Q: An arginine on one of the target's strands meets the backbone of a nanobody's long CDR3 loop. The target is a bacterial phosphoesterase: MKKIGVISDTHLSESGKRGIPERVFDYFRGVDFILHAGDFTSRRAINDLQVIAPVIGVRGNNDPAHLELPRSRRIGVEGVVIGLCHGDRGESLHQKPLGQFAGNNSTAANALSLFQFEDDIDCLIFGHSHNPLVAWHRHNGRQILFLNPGSPTDKRFGPYFGCALLTIEGDRIEPQLWTW

The starting nanobody is: QVQLVESGGGVVQPGRSLRLSCAASGSIDSGYYIGWYRQAPGKQRELVASISIGSGSTNYADSVKGRFTISRDNSKNTMYLQMNSLKPEDTAVYYCYAFPAAASDDYINIDYGYWGQGTQVTVSS

Backbone model:
């Protein structure tokens, strides 16, 4: 069994007073590692989060090049493959309710293709919109989890900050989304 | 895939020093963070020290600042933790790690090869 902290869009400057909220450290206590879906904006988010556990990240549209982050990753955890991307390509995915994807397998396939994933993942983690989301979609006879943890520091136009936890055991995935 | 082997642990008296080594085999590039976590009995694993390969930036736990120093010998692909002024509270299993936090690899399997087996450090009078 693995426990995975999921966070995105932290938007922390090197010198600013705003940091990762204390509740995130409470929610992530005992996790095996942390996935960050981009827009760290500095190394500070990595340094602060790695106090808890190792951090794996991807490049968001606001990340400086010197962080040397890849645009997407595939992460194997036990029997599960996680696709991780920021989601700044294909703006239509973020602007459409994922309920429309739940009712249309071609819409789910289009979303996976936009982020350069295929039927080779069990979960897509993304960010960019700052909108927390957990949704299951059936695609080609498989259930795929779509997860946006939101932002713990910057909710933009939405009502909620957020972060998430994935509990993985074998091929089973259990998401927990916290919003506040 | 990286393989990590720690050495240098042992039993020492308070106030003494130890030097931990972590030899890495396999490819480590500028996207990796490397360093040490430790775990005492009944406690959560905690960061001791880390270094970003790309930037050289270091991060230390407050409890070890000024006493511990992380360093790397690129020619030997080996990382070191110099542990001075050891206290009973430093007693733990120390794990070196190398994690592809920002590496260019498209696929990462976290079930394999990013942690050493651990080396015991015991500080007792």
């Amino acid at each position: 069994m693995k426990k995975i902290g999921v966070i995105s869009d932290t938007h922390l400057s090197e010198s600013g007073k705003r940091g990762i909220p204390e509740r995130v450290f409470d929610y992530f206590r005992g996790v095996d590692f942390i996935l960050h879906a981009g827009d760290f904006t500095s190394r500070r988010a990595i340094n602060d989060l790695q106090v808890i556990a190792p951090v794996i990240g991807v490049r968001g549209n606001n990340d400086p090049a010197h962080l040397e982050l890849p645009r997407s990753r595939r992460i194997g955890v036990e029997g599960v493959v996680i696709g991780l991307c920021h989601g700044d390509r294909g703006e239509s995915l973020h602007q459409k309710p994922l309920g429309q994807f739940a009712g249309n397998n071609s819409t789910a396939a289009n979303a996976l293709s936009l982020f350069q994933f295929e039927d080779d993942i069990d979960c897509l983690i993304f960010g960019h919109s700052h909108n927390p989301l957990v949704a299951w979609h059936r695609h080609n006879g498989r259930q795929i989890l779509f997860l946006n943890p939101g932002s713990p520091t910057d909710k933009r136009f939405g009502p909620y900050f957020g972060c998430a936890l994935l509990t993985i055991e074998g091929d089973r995935i259990e998401p927990q989304l916290w919003t506040w | 895939q990286v393989q990590l082997v720690e050495s240098g642990g042992g039993v020492v008296q308070p106030g003494r020093s130890l030097r931990l080594s972590c030899a890495a085999s396999g490819s480590i590039d500028s996207g990796y963070y490397i360093g040490w976590y430790r775990q005492a009995p009944g406690k959560q694993r905690e960061l001791v020290a880390s270094i970003s390969i790309g930037s050289g930036s270091t991060n230390y736990a407050d409890s070890v600042k000024g006493r511990f120093t992380i360093s790397r010998d690129n020619s030997k692909n080996t990382m070191y933790l110099q542990m001075n002024s050891l206290k009973p509270e430093d007693t733990a299993v120390y794990y070196c790690y190398a994690f592809p936090a920002a590496a260019s690899d498209d696929y990462i399997n976290i079930d394999y090869g990013y942690w050493g087996q651990g080396t015991q450090v015991t500080v007792s009078s």

How should I read the comparisons?

A: Structures and binding effects alike are computed, and none has been tested experimentally. Numbering is sequential along each chain, not by an antibody scheme. Replacements are in the binder, and the partners they touch belong to the target.

Q: Ser57 in CDR2 grazes Asn47, and Tyr107 in CDR3 packs against Arg74 and Gly76. Is predicted binding lost with S57G/Y107L?

A: Yes, it declines sharply, and no reliable pose emerges. Glycine may loosen CDR2, or leucine may fit the strand poorly. The start remains the running best.

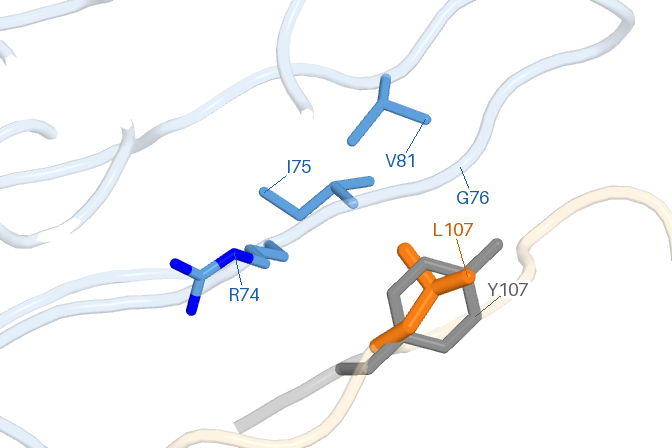
Y107L beside target Arg74, Ile75, Gly76 and Val81, with the old side chain gray, the new one orange and target residues blue. Here and below, any dashes link polar atoms that lie close in one sampled model; the description keeps to bonds found in a majority of the models.

Q: Tyr97, at the base of CDR3, hydrogen-bonds to Gln50. Should I expect Y97R/Y107A to leave binding intact, or change it?

A: Expect a large change for the worse, again without a dependable pose. Removing two rings and adding a charge may disrupt packing, though either replacement could be responsible. The start stays.

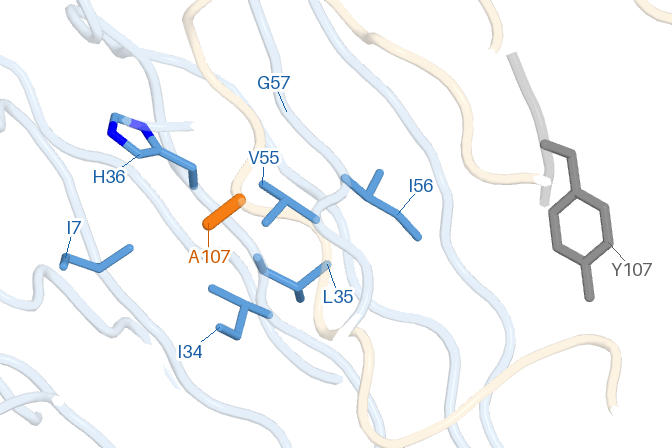
Y107A, with the variant laid onto the earlier pose and target residues including Ile34, Val55 and Ile56 drawn.

Q: Asn59 in CDR2 hydrogen-bonds to the backbone of Asn47. Explain what N59H does.

A: It impairs predicted binding and is dropped. Histidine rests against Asn47 without that bond, suggesting that packing alone cannot substitute for the amide.

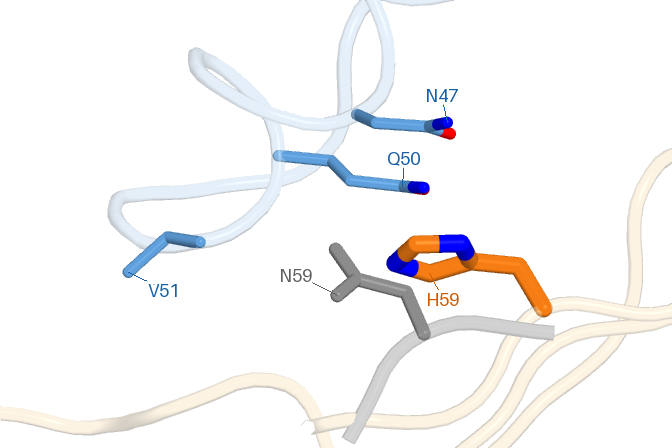
N59H beside target Asn47, Gln50 and Val51.

Q: Ala103 in CDR3 bonds through its backbone to Arg73, and Tyr107 still covers Arg74 and Gly76. Weaker or stronger with A103K/Y107F?

A: Weaker, by prediction, so the start stands. Lys103 keeps the backbone bond and Phe107 adds Val81, but binder Arg45, Ser50 and Asn59 lose hydrogen bonds. Lysine near Arg73 may be unfavorable and shift the pose.

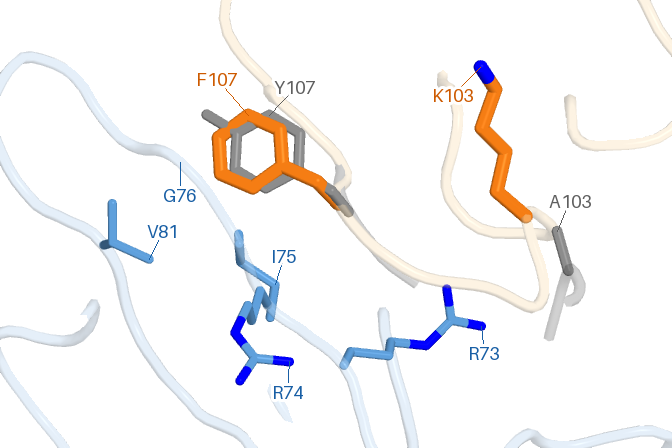
Y107F and A103K with target Arg73, Arg74, Gly76 and Val81.

Q: Ser57 only brushes Asn47, while Ala102 in CDR3 packs against Leu69. Is binding lost with S57W/A102G?

A: No, the prediction is a gain, and this becomes the running best. Trp57 lies against Arg43, while Gly102 lightly touches Glu68, Leu69, Pro70 and Arg73. An indole suits arginine's flat, charged group, and glycine may ease the loop's turn; their contributions aren't separated.

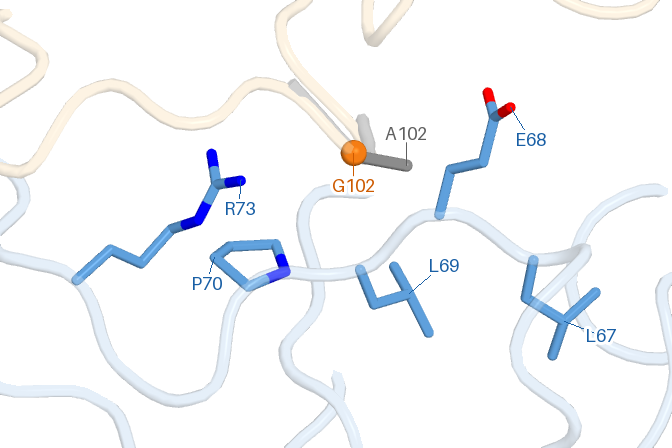
A102G beside target Glu68, Leu69, Pro70 and Arg73.

Q: In CDR3, Asp106 pairs backbones with Arg74. Ile110 does so with Gly76 and packs against Phe33 and Val77. Should I expect D106E/I110L to change binding?

A: Yes, for the better in the model, and both are carried forward. Leu110 keeps those contacts and adds Ile56 and Ile75, while Glu106 only skims Arg73 and Arg74 here. Leucine's different branching plausibly fills the hydrophobic patch better, although glutamate may contribute.

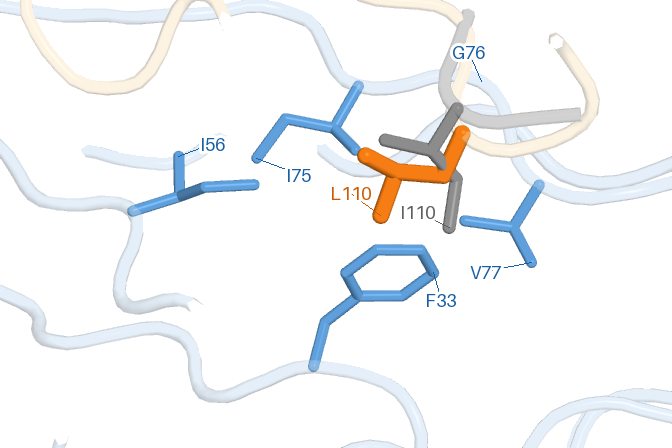
I110L among target Phe33, Ile56, Ile75, Gly76 and Val77.

Q: Next to Leu110 and its patch, Asp111 forms a salt bridge with Lys2 and contacts Val77 and Glu78. Explain what L110P/D111P does.

A: It severely impairs predicted binding and is discarded. Pro110 scarcely reaches Gly76, and Pro111 has no lasting contact, though binder Tyr112 picks up Lys2 and Phe33. Proline lacks a backbone NH and restricts the chain, which probably breaks the strand pairing.

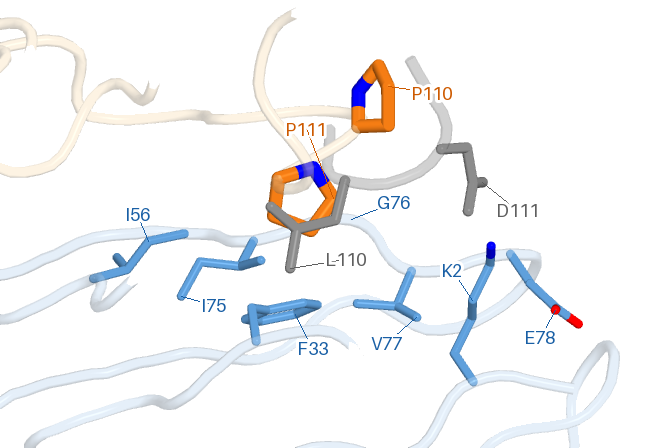
L110P and D111P with target Lys2, Phe33, Gly76, Val77 and Glu78.

Q: Phe99 in CDR3 sits against Phe33 and Pro54. Weaker or stronger with F99Y?

A: Much weaker, as modelled, so phenylalanine stays. Tyr99 keeps Pro54 but loses Phe33, and binder Asp111 loses its salt bridge. The added hydroxyl probably fits badly in this nonpolar space.

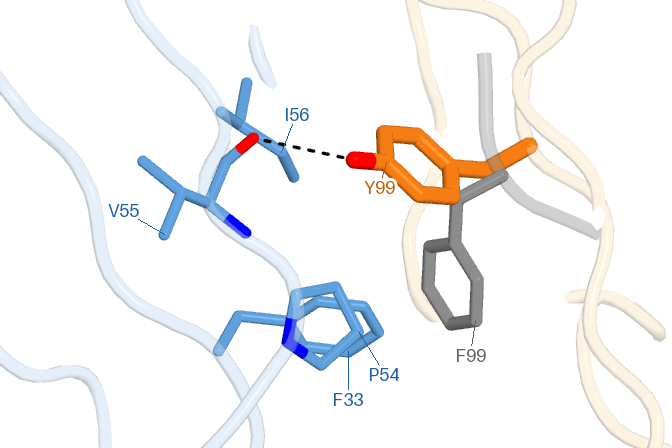
F99Y beside target Phe33, Pro54, Val55 and Ile56.

Q: Ser55 in CDR2 grazes Glu68. Ile108 in CDR3 packs against Arg73 and pairs backbones with Arg74 and Gly76. Is binding lost with S55R/I108Q?

A: No, predicted binding is roughly preserved, and the running best is unchanged. Arg55 forms a salt bridge with Glu68 and leans on His66. Gln108 just brushes Arg74, and binder Leu110 loses Phe33 and Ile56. Gains at CDR2 may offset a looser CDR3.

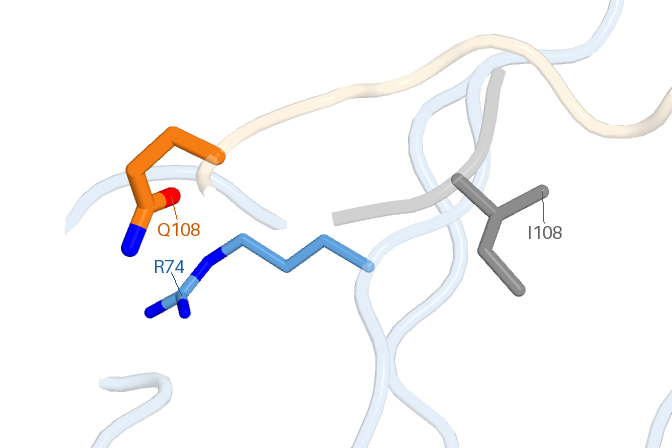
I108Q near target Arg74, with the old binder laid onto the new pose.

Q: In CDR3, Pro100 bonds through its backbone to Arg73, and Ser104 skims Pro70. Should I expect P100L/S104D to leave binding intact?

A: No, expect it to be far worse, so neither is kept. Neither new residue holds a steady contact, and the binder's framework Tyr37 loses its bonds to Gln50 and Ala53. Proline may have shaped the loop, though the new charge could also disturb it.

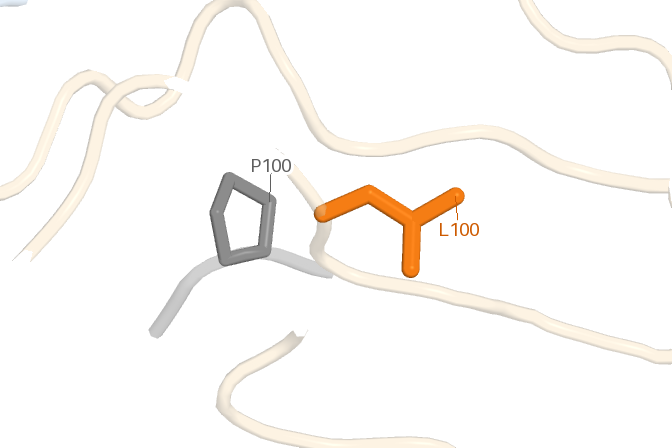
P100L, with the old binder laid onto the new pose and no target residue close enough to draw.

Q: Trp57 rests on Arg43, and Tyr107 on Arg74 and Gly76. Explain what W57S/Y107P does.

A: It leaves predicted binding about unchanged and isn't adopted. Ser57 hydrogen-bonds to Arg43, while Pro107 hardly touches Arg74. New backbone bonds from binder Gly102 to Arg73 and Ala103 to Glu68 may compensate. Neither ring appears indispensable in this combination.

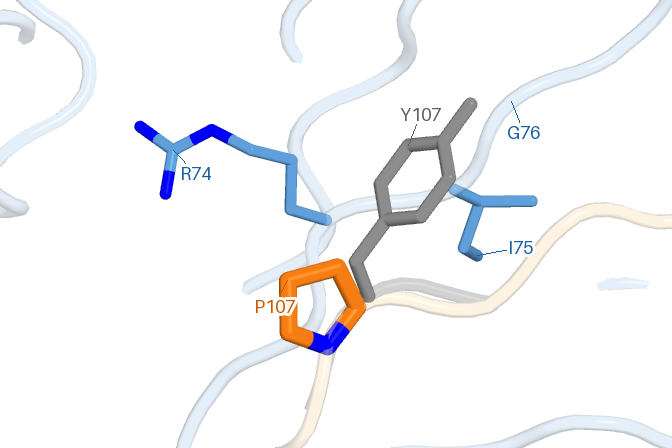
Y107P beside target Arg74, Ile75 and Gly76.

Q: Asp105 in CDR3 lightly touches Pro70 and Ser72. Weaker or stronger with D105Y?

A: Stronger, in the prediction, making it the running best. The backbones of Tyr105 and binder Gly102 bond to Arg73, and binder Ala103 pairs with Glu68. Binder Pro100 loses its Arg73 bond, and Asp111 its salt bridge. The benefit seems to come from resettling the loop, since the ring itself shows no packing.

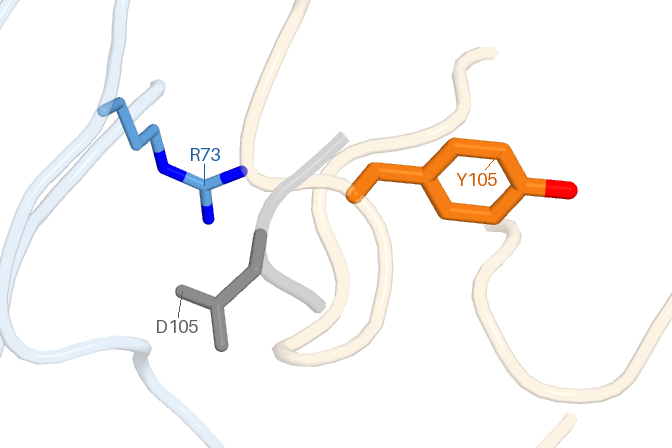
D105Y near target Arg73, with the old binder laid onto the new pose.

Q: Glu106 now pairs backbones with Arg74, and Leu110 still fills its patch and bonds to Gly76. Is binding lost with E106K/L110P?

A: Yes, predicted binding falls steeply, with no trustworthy pose, and both are dropped. Proline probably disrupts the pairing again, and lysine may be repelled by Arg73 and Arg74.

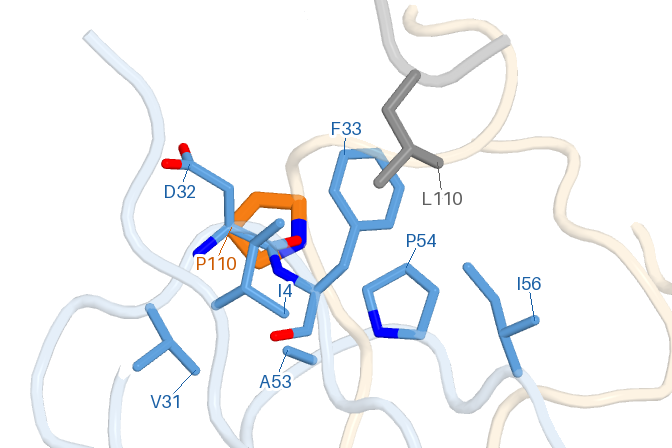
L110P, with the variant laid onto the earlier pose and target residues including Phe33, Pro54 and Ile56 drawn.

Q: In CDR2, Ser52 brushes Glu68, and Asn59 hydrogen-bonds to Asn47 and Gln50. Should I expect S52N/N59F to change binding?

A: Yes, expect a large decline; the running best holds. Asn52 still only brushes Glu68, and Phe59 packs against Asn47, Gln50 and Val51 without hydrogen bonds. As with histidine, losing the amide is the likely cost, though Asn52 may share responsibility.

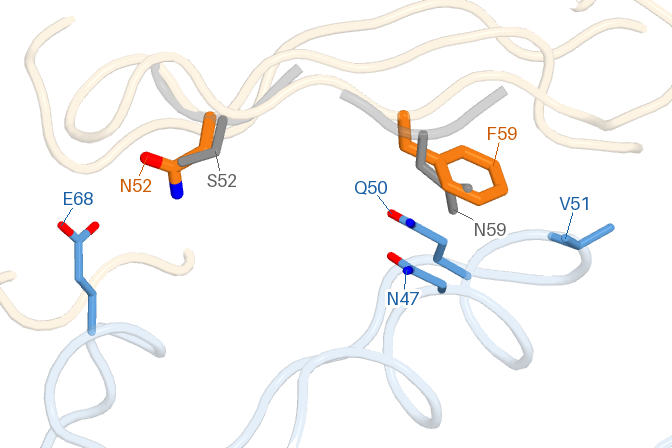
N59F and S52N with target Asn47, Gln50, Val51 and Glu68.

Q: Trp57 now covers Arg43, His66 and Leu67, and Glu106 pairs with Arg74. Explain what W57K/E106L does.

A: It greatly impairs predicted binding, leaves no reliable pose and is set aside. Since serine was tolerated at 57 in one combination, lysine's charge near Arg43 is a suspect. So is removing the acid beside Arg73 and Arg74.

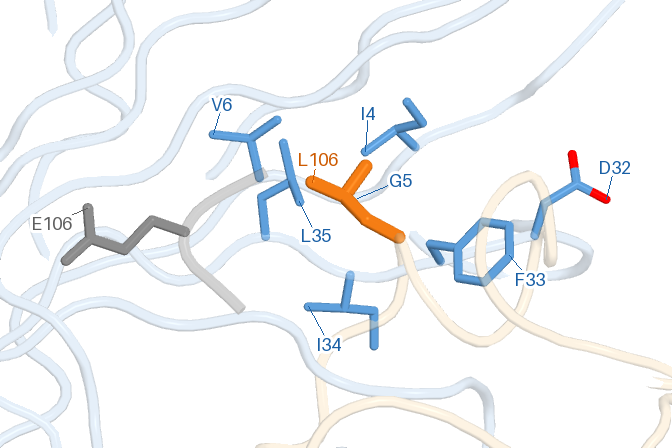
E106L, with the variant laid onto the earlier pose and target residues including Asp32, Phe33 and Ile34 drawn.

Q: Which design is best overall?

A: The one carrying S57W/A102G/D105Y/D106E/I110L, predicted to bind far better than the start, with a confidently modelled interface: QVQLVESGGGVVQPGRSLRLSCAASGSIDSGYYIGWYRQAPGKQRELVASISIGSGWTNYADSVKGRFTISRDNSKNTMYLQMNSLKPEDTAVYYCYAFPAGASYEYINLDYGYWGQGTQVTVSS

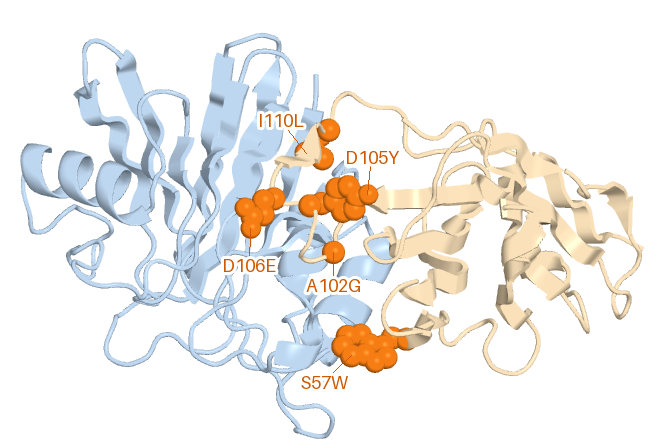
The final complex, with the target pale blue, the binder pale orange and side chains that differ from the start as orange spheres.

Q: What does this target want from a binder?

A: The predictions favor a CDR3 whose backbone bonds to target Arg73 and pairs with Arg74 and Gly76 through binder positions 106, 108 and 110. They favor nonpolar Phe99 and Leu110 against target Phe33 and Ile56, and Tyr105 in the loop. Along the target's helix, binder Asn59 supplies an amide for Asn47 and Gln50, supported by framework Tyr37 and Leu47.

Less certainly, because these changed in pairs, they favor tryptophan or serine at 57, glycine at 102, proline at 100 and an acid at 106. They disfavor a hydroxyl on the ring at 99, rings at 59, and probably proline at 110 or lysine near the target's arginines.